Interviewer: The target is a Streptomyces transcriptional regulator, possibly just one domain of it: MTSRHEVRLHRMGRWWALDVPGLDLHSQCRTLDEAEVLARDLIAEASGTAPERVAVHLVVPELAPELDAVAGARRRREAAVAAEREAVAAAVRILVDTLGIGQGDVSRLLGLSPDEVAQLTPRPVSRSGAAHLSRVAPPGLPRPRPTTARRPHGVSHGGPSPR

The starting binder is a nanobody, numbered sequentially along its chain: QVQLQESGGGLVQAGGSLRLSCAASGRTSSIYIVGWFRQAPGKEREFVAAIQWKSRITYDADSVKGRFAISRDNAKNTVYLQMNSLKPEDTAVYYCAAWDQPFVDIENGDEAYWGQGTQVTVSS

Predicted complex (target, then binder):
């Protein structure tokens, strides 16, 4: 496999000064793309290996606060996306498995497509109607459709609800 | 502690080609970059090209881009400047330069070891 090396860079006029501290290697280049190639070549020669087997990790210590802030923000966004997916999956399980709500109603409640609800259902589901949802506000939106009211009597739900 | 010897200069017709050589001796293990400069009569010395000693990365001046190519032969500690499509304005003394310390402005020739130079004359 490849060996991995930290390569440190700092600005020196219009050049990038390059340093590989573990190997006491120094040089300079014009761009970060050049820095990667140059570092690989220098490390490969010092190590007696092929450049293709050298992996480099470029760091710019003087920019670490800015780069760390971006990386931190990205991690928080990724965590939030993961948390949303977990919450949706958990809600689908409760709505389908515990409450027996049809997939169409689940789809409307969570604002998910029927395919998304089907993918989140833990067992094959043969119920009619995929349910999706996720309307935070009370509806006031395109109605779901359909035709469910066969008889209004207290069969399963009281009032006619246009959906 | 680095000695540089240029060779390969001479007279050539416009449109022709010439290859310069720069043989390095002494403490060549300490070299980081080798390059070529040229100085025409009445002009300041100007950067032509450079190559990393232990990498394939090269740098060219705009005036020679596409016409000159710098290369090296590690086994011979030698750097070459292949000059093609030569023009009368390429007439100059060509100097080899080497740096054994990083972090200098190589395009200005700062802190370089210099060879004695080789004359290139391009007739029209």
């Amino acid at each position: 496999m490849t060996s991995r090396h930290e390569v440190r860079l700092h600005r020196m006029g219009r050049w990038w000064a390059l340093d590989v501290p573990g190997l006491d290697l120094h040089s300079q280049c014009r761009t970060l793309d050049e820095a990667e190639v140059l570092a690989r070549d220098l490390i490969a020669e010092a190590s007696g290996t092929a450049p293709e087997r050298v992996a480099v990790h470029l760091v710019v210590p003087e920019l670490a606060p800015e780069l760390d802030a971006v990386a931190g923000a990205r991690r928080r966004r990724e965590a939030a996306v993961a948390a949303e997916r977990e919450a949706v999956a958990a809600a689908v399980r409760i709505l389908v498995d515990t409450l027996g709500i049809g997939q169409g109603d689940v789809s409307r409640l969570l604002g998910l497509s029927p395919d998304e609800v089907a993918q989140l259902t833990p067992r094959p589901v043969s119920r009619s109607g995929a349910a999706h949802l996720s309307r935070v506000a009370p509806p006031g939106l395109p109605r779901p459709r359909p035709t469910t009211a066969r008889r209004p009597h207290g069969v399963s739900h009281g009032g006619p609800s246009p959906r | 502690q680095v000695q540089l010897q240029e060779s390969g200069g001479g007279l050539v017709q416009a449109g022709g080609s010439l290859r310069l050589s720069c043989a390095a001796s002494g403490r060549t293990s300490s070299i980081y970059i080798v390059g070529w400069f040229r100085q025409a009569p009445g002009k300041e010395r100007e950067f032509v090209a450079a190559i990393q000693w232990k990498s394939r990365i090269t740098y060219d001046a705009d005036s020679v881009k596409g016409r000159f190519a710098i290369s090296r032969d590690n086994a011979k500690n030698t750097v070459y400047l292949q000059m093609n499509s030569l023009k009368p304005e390429d007439t100059a003394v060509y100097y080899c330069a080497a740096w054994d310390q990083p972090f200098v402005d190589i395009e200005n020739g700062d802190e370089a070891y210099w060879g004695q130079g080789t004359q290139v004359t391009v007739s029209s």

Where do they meet?

Designer: The binder's CDR3 lies along target strands carrying Met12, Trp15, Ala17, His26, Ser27 and Gln28, near loop residue Arg30. CDR2 covers a helical face with Glu34, Val37, Leu38, Asp41 and Glu45. All structures and outcomes here are computed, and none is measured.

Interviewer: Do threonine in place of Asp100 and isoleucine in place of Phe103, both in CDR3, push affinity up or down?

Designer: Asp100 has no steady contact; Phe103 touches target Met12, Ala17 and His26, and its backbone hydrogen-bonds to Gln28. Predicted affinity goes up, making this the parent sequence. Ile103 touches Met12, Ala17 and Ser27 without that bond, while Thr100 makes no steady contact. A smaller hydrophobe may suit the patch, but neither replacement can be credited alone.

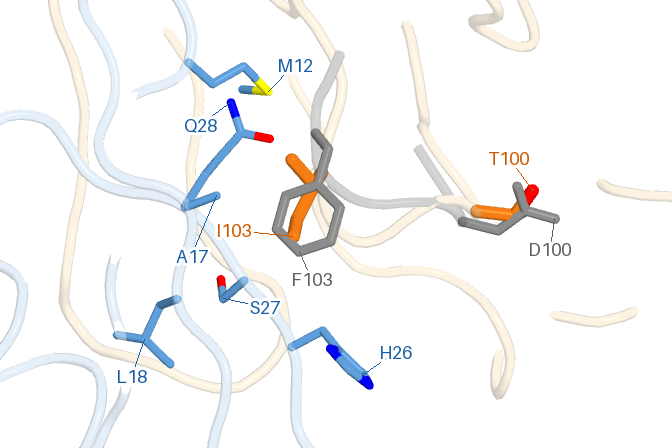
Ile103 and Thr100 near target Met12, Ala17 and His26, with old side chains gray, new ones orange and target residues blue. These views use one predicted model apiece and draw its polar contacts as dashes; the text goes by what most predictions agree on, which may be fewer bonds.

Interviewer: Briefly: aspartate in place of Glu111, and binding?

Designer: Glu111, in CDR3, has no lasting target contact. The predicted effect is about nil, so the parent sequence stays. Asp111 keeps the charge and likewise sits off the interface.

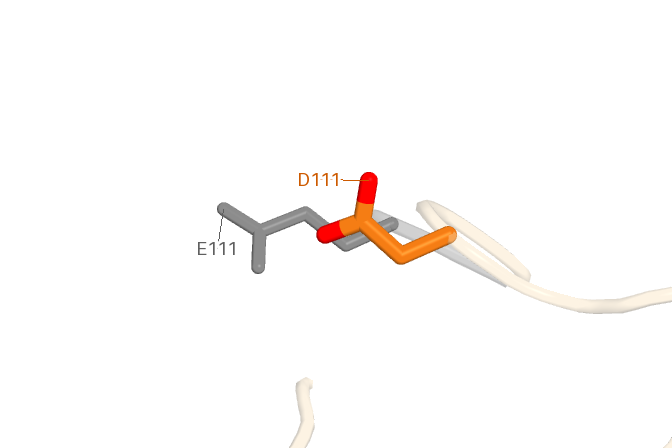
Aspartate in place of Glu111, with no target residue close enough to draw.

Interviewer: Do glycine in place of Gln52 and phenylalanine in place of Glu107 make the binder stickier?

Designer: Gln52, in CDR2, hydrogen-bonds to target Ser27 and the Gln28 backbone and touches Leu38. Glu107, in CDR3, meets target Trp15 and salt-bridges Arg30. The variant is predicted to be far less sticky, with no reliable pose. Losing both polar anchors could explain that.

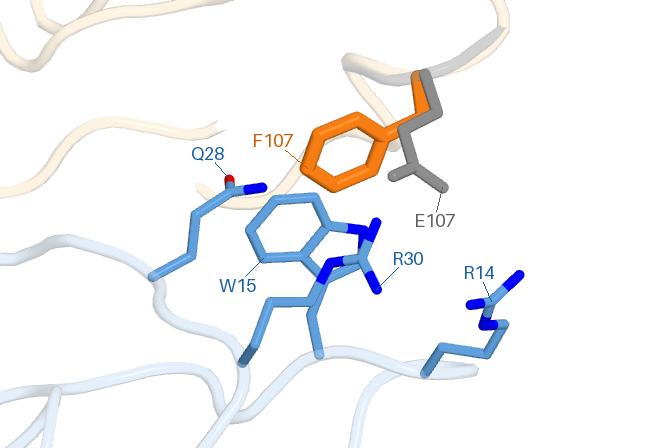
Phe107, laid onto the parent's pose, near target Trp15 and Arg30.

Interviewer: What happens with serine in place of Pro102?

Designer: This CDR3 proline rests against target His26. Predicted binding gets weaker, and the placement becomes uncertain. Proline's ring probably supplies both a contact surface and loop stiffness.

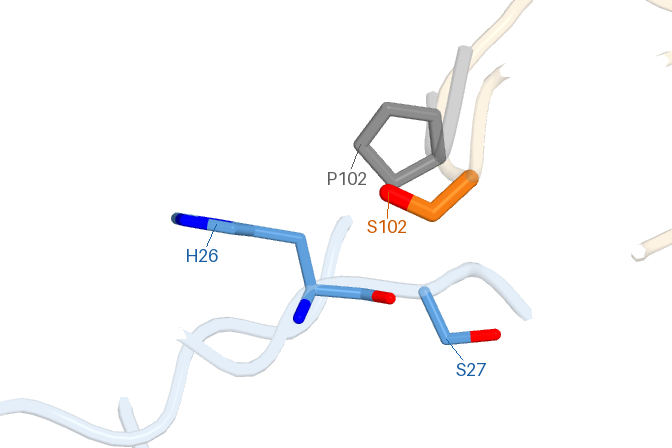
Serine in place of Pro102, near target His26 and Ser27.

Interviewer: Say whether lysine in place of Gln52, with glutamine in place of Pro102, raises binding.

Designer: Gln52 holds target Ser27, Gln28 and Leu38; Pro102 meets His26. The pair lowers predicted binding greatly, leaving no dependable pose. Lysine may put a charge in a confined spot, but losing proline could also be responsible.

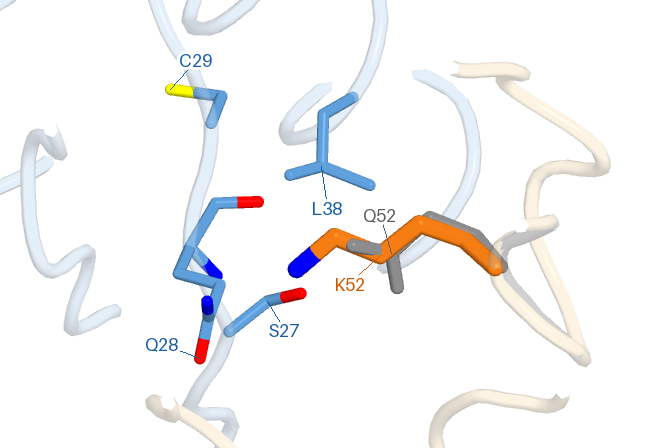
Lys52, laid onto the parent's pose, near target Ser27, Gln28 and Leu38.

Interviewer: Which way does affinity go with isoleucine in place of Ser55 and leucine in place of Ile103?

Designer: Ser55, in CDR2, hydrogen-bonds to target Asp41; Ile103 touches Met12, Ala17 and Ser27. Far down, by prediction, with no convincing docking. Isoleucine lacks serine's hydroxyl and leucine branches differently, so either might be the cause.

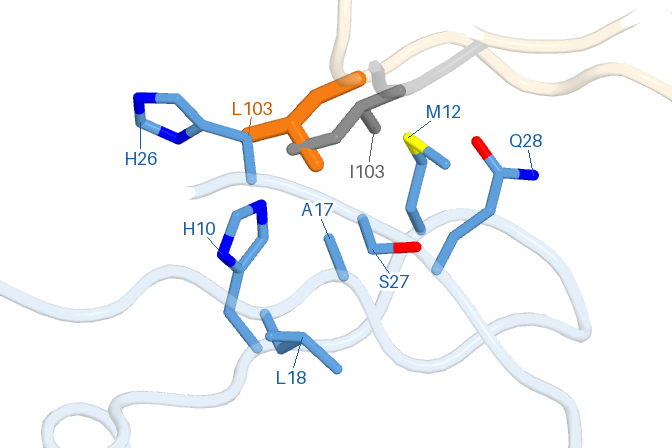
Leucine in place of Ile103, near target Met12, Ala17 and Ser27.

Interviewer: Briefly: histidine in place of Gln52?

Designer: Again, glutamine bonds to target Ser27 and Gln28 beside Leu38. Histidine greatly improves predicted binding and joins the parent sequence. It keeps the Gln28 backbone bond and Leu38 contact but drops the Ser27 bond. Perhaps a rigid, polar ring fits better between strand and helix.

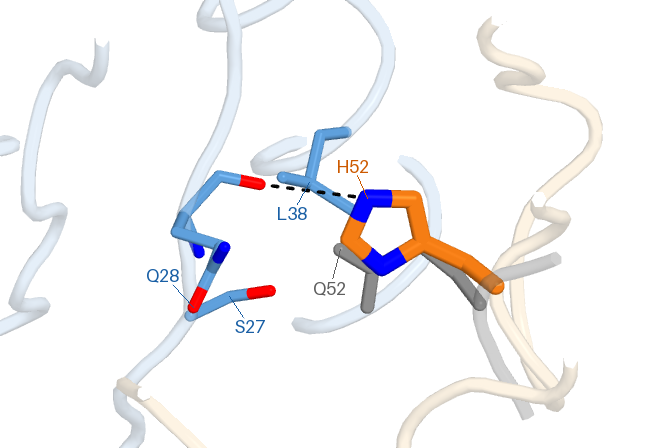
Histidine in place of Gln52, near target Ser27, Gln28 and Leu38.

Interviewer: Is it stickier with leucine in place of Ser55 and lysine in place of Arg56?

Designer: Both CDR2 residues hydrogen-bond to target Asp41; Arg56 also salt-bridges it and touches Val37. No, it is predicted to be much less sticky, and its position is unresolved. Removing both the hydroxyl and the guanidinium probably loosens the hold on Asp41.

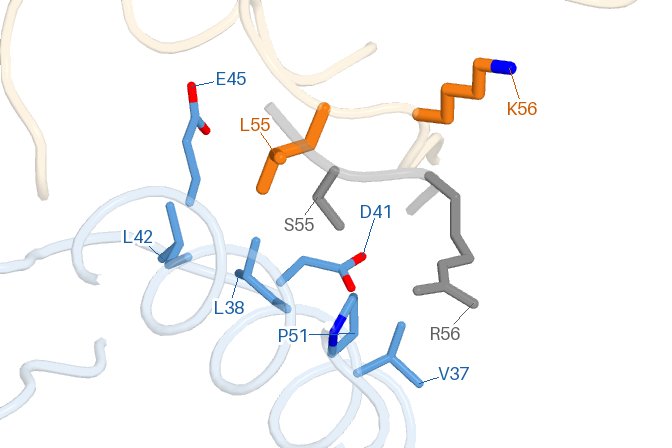
Leu55 and Lys56 near target Val37, Leu38 and Asp41.

Interviewer: What happens if we go with tryptophan in place of Ile106?

Designer: Ile106, in CDR3, leans on target Trp15. Modelled binding weakens. Trp106 reaches Trp15 and Gln28, but binder Tyr59 loses its Gln28 backbone bond and Cys29 contact. The bulk may crowd that neighbour.

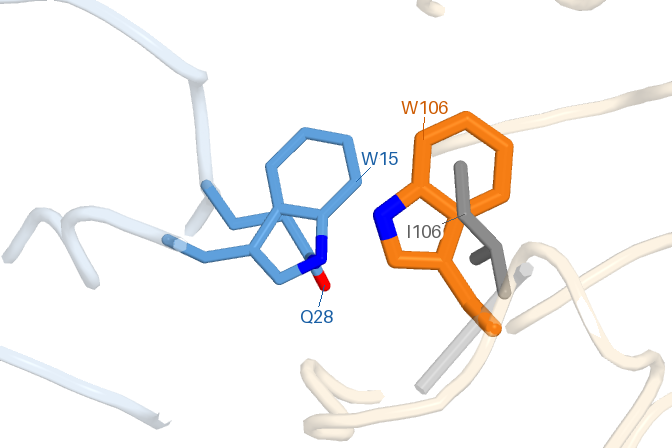
Tryptophan in place of Ile106, near target Trp15 and Gln28.

Interviewer: Say whether tryptophan in place of Tyr32 raises binding.

Designer: Tyr32, in CDR1, only grazes target His26. It doesn't; predicted binding falls. Trp32 reaches target Leu42 and binder Ile103 gains His26, so the contacts don't explain the decline.

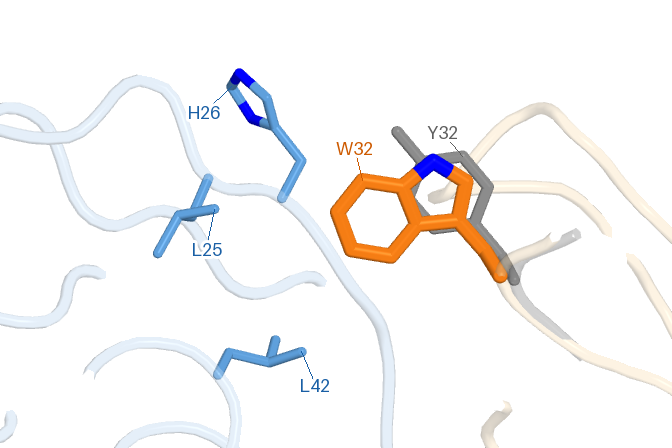
Tryptophan in place of Tyr32, near target His26 and Leu42.

Interviewer: I'd welcome your opinion on glutamine in place of Ile33: up or down?

Designer: Ile33, in CDR1, lies against target Gln28. Predicted affinity goes up, and glutamine enters the parent sequence. Gln33 merely brushes Gln28, and binder Tyr59 loses target Cys29. The contacts offer no explanation, though a polar residue may suit these surroundings.

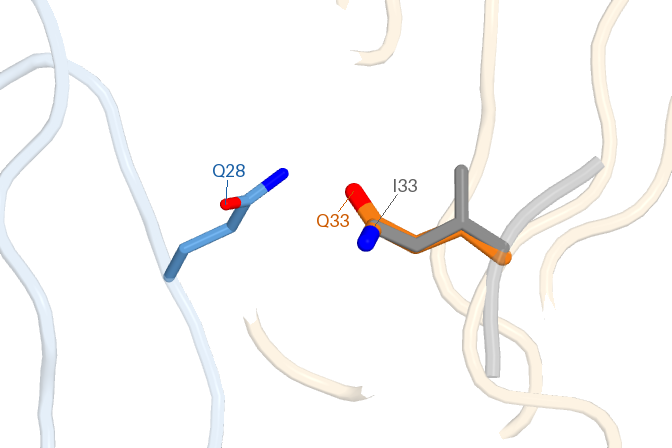
Glutamine in place of Ile33, near target Gln28.

Interviewer: Briefly: isoleucine in place of Tyr32, plus tryptophan in place of Tyr59?

Designer: Tyr32 skims target His26. Tyr59, in CDR2, touches target Trp15 and Arg30 and hydrogen-bonds to the Gln28 backbone. The pair badly impairs predicted binding. Ile32 makes only glancing contacts, while Trp59 trades the Gln28 bond for one to Glu34. That trade may be costly, though its effect isn't isolated.

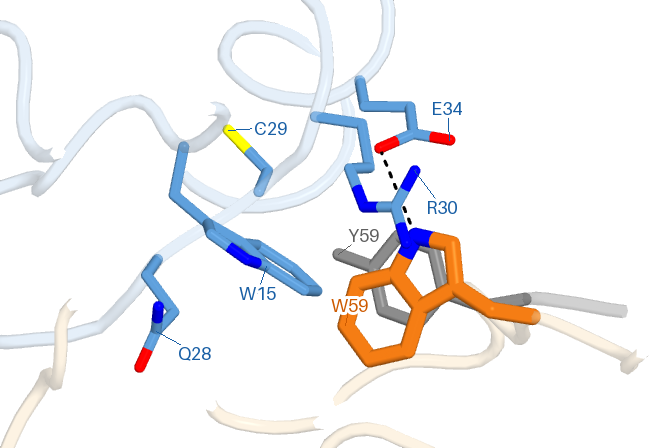
Tryptophan in place of Tyr59, near target Trp15, Gln28, Arg30 and Glu34.

Interviewer: Do valine in place of Pro102 and threonine in place of Ile106 make it stickier?

Designer: The old residues contact target His26 and Trp15, respectively. No, far less sticky in the prediction. Val102 touches His26 and Ser27; Thr106 leaves Trp15 to hydrogen-bond with Gln28. Binder Tyr59 loses its Gln28 bond, while binder Asp105 gains a salt bridge to target Arg14. New polar contacts apparently cannot offset the lost stiffness and packing.

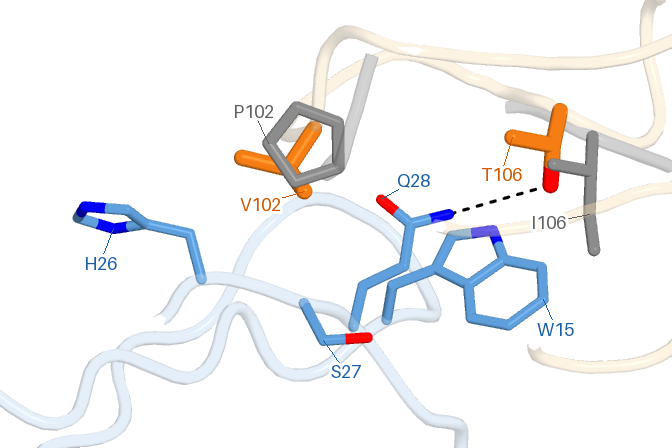
Val102 and Thr106 near target Trp15, His26, Ser27 and Gln28.

Interviewer: What happens with leucine in place of Val104?

Designer: This CDR3 valine hydrogen-bonds through its backbone to target Gln28. Predicted binding gets much weaker, with no trustworthy pose. Leucine has the same backbone atoms, so valine's compact size or preference for extended conformations probably matters.

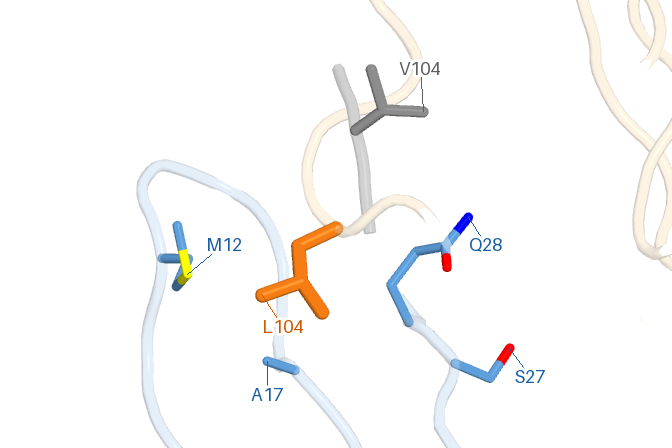
Leucine in place of Val104, near target Met12, Ala17 and Gln28.

Interviewer: Say whether lysine in place of Ser55, with asparagine in place of Tyr59, raises binding.

Designer: Ser55 bonds to target Asp41; Tyr59 spans Trp15, Gln28 and Arg30. Predicted binding drops steeply, and no clear arrangement emerges. Lysine may be too long despite its complementary charge, and asparagine lacks tyrosine's ring and reach.

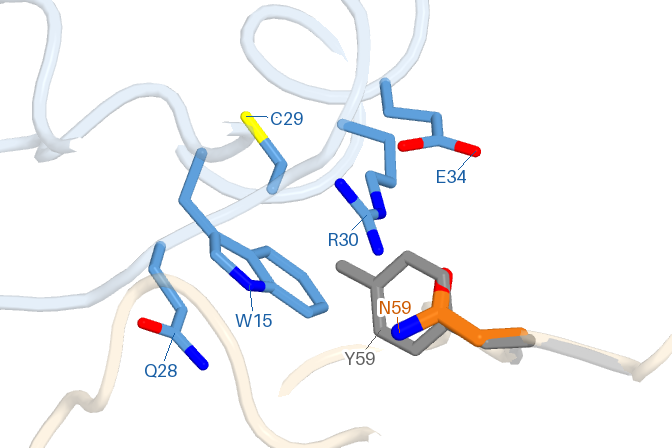
Asn59, laid onto the parent's pose, near target Trp15, Gln28 and Arg30.

Interviewer: Up or down with glutamate in place of Pro102 and glycine in place of Glu107?

Designer: Pro102 meets target His26; Glu107 touches Trp15 and pairs with Arg30. Predicted affinity goes far down, without a credible pose. The variant removes the salt bridge and probably makes CDR3 floppier.

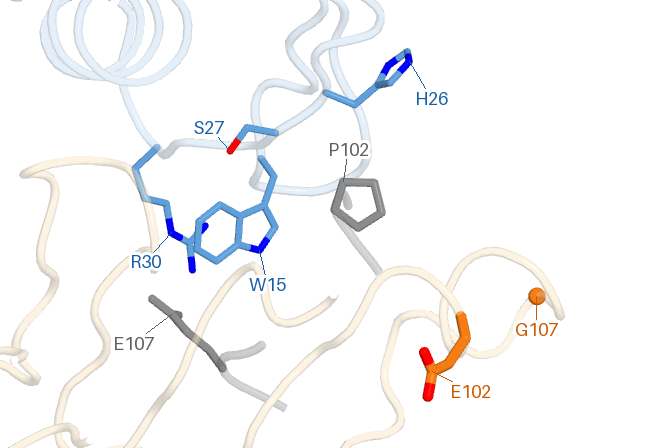
Gly107 and Glu102, laid onto the parent's pose, near target Trp15, His26 and Arg30.

Interviewer: Which design comes out best overall?

Designer: The one carrying Gln33, His52, Thr100 and Ile103: QVQLQESGGGLVQAGGSLRLSCAASGRTSSIYQVGWFRQAPGKEREFVAAIHWKSRITYDADSVKGRFAISRDNAKNTVYLQMNSLKPEDTAVYYCAAWTQPIVDIENGDEAYWGQGTQVTVSS

Its predicted binding is far better than the start's, with moderate confidence in the interface.

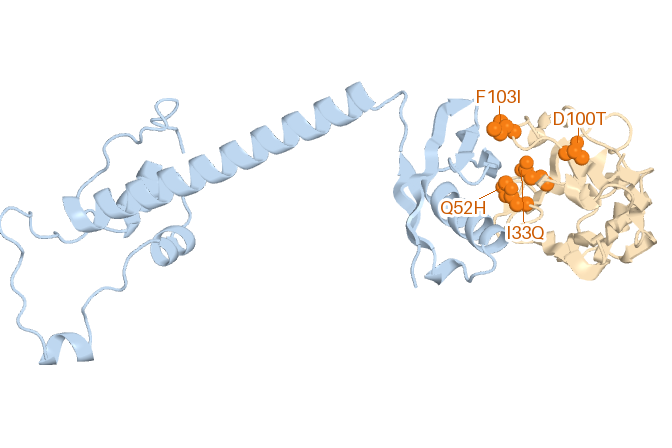
The whole final complex, target pale blue and binder pale orange, with side chains that differ from the start as orange spheres.

Interviewer: What does this target want from a binder?

Designer: The predictions favor hydrogen bonds to target Gln28 from binder His52, Tyr59 and the Val104 backbone, with polar glutamine nearby at 33. Along the strands, they favor rigid Pro102 against target His26 and compact hydrophobes: Ile103 against Met12 and Ala17, and Ile106 against Trp15. On the helix, binder Ile57 covers Val37 and Leu38, and Lys54 meets Glu45. The predictions also favor keeping small, polar Ser55 and positive Arg56 at target Asp41, and negative Glu107 at Arg30, though these were only changed in pairs. They argue against replacing Pro102 or adding bulk at binder positions 32, 104 and 106, even where that brings extra contacts.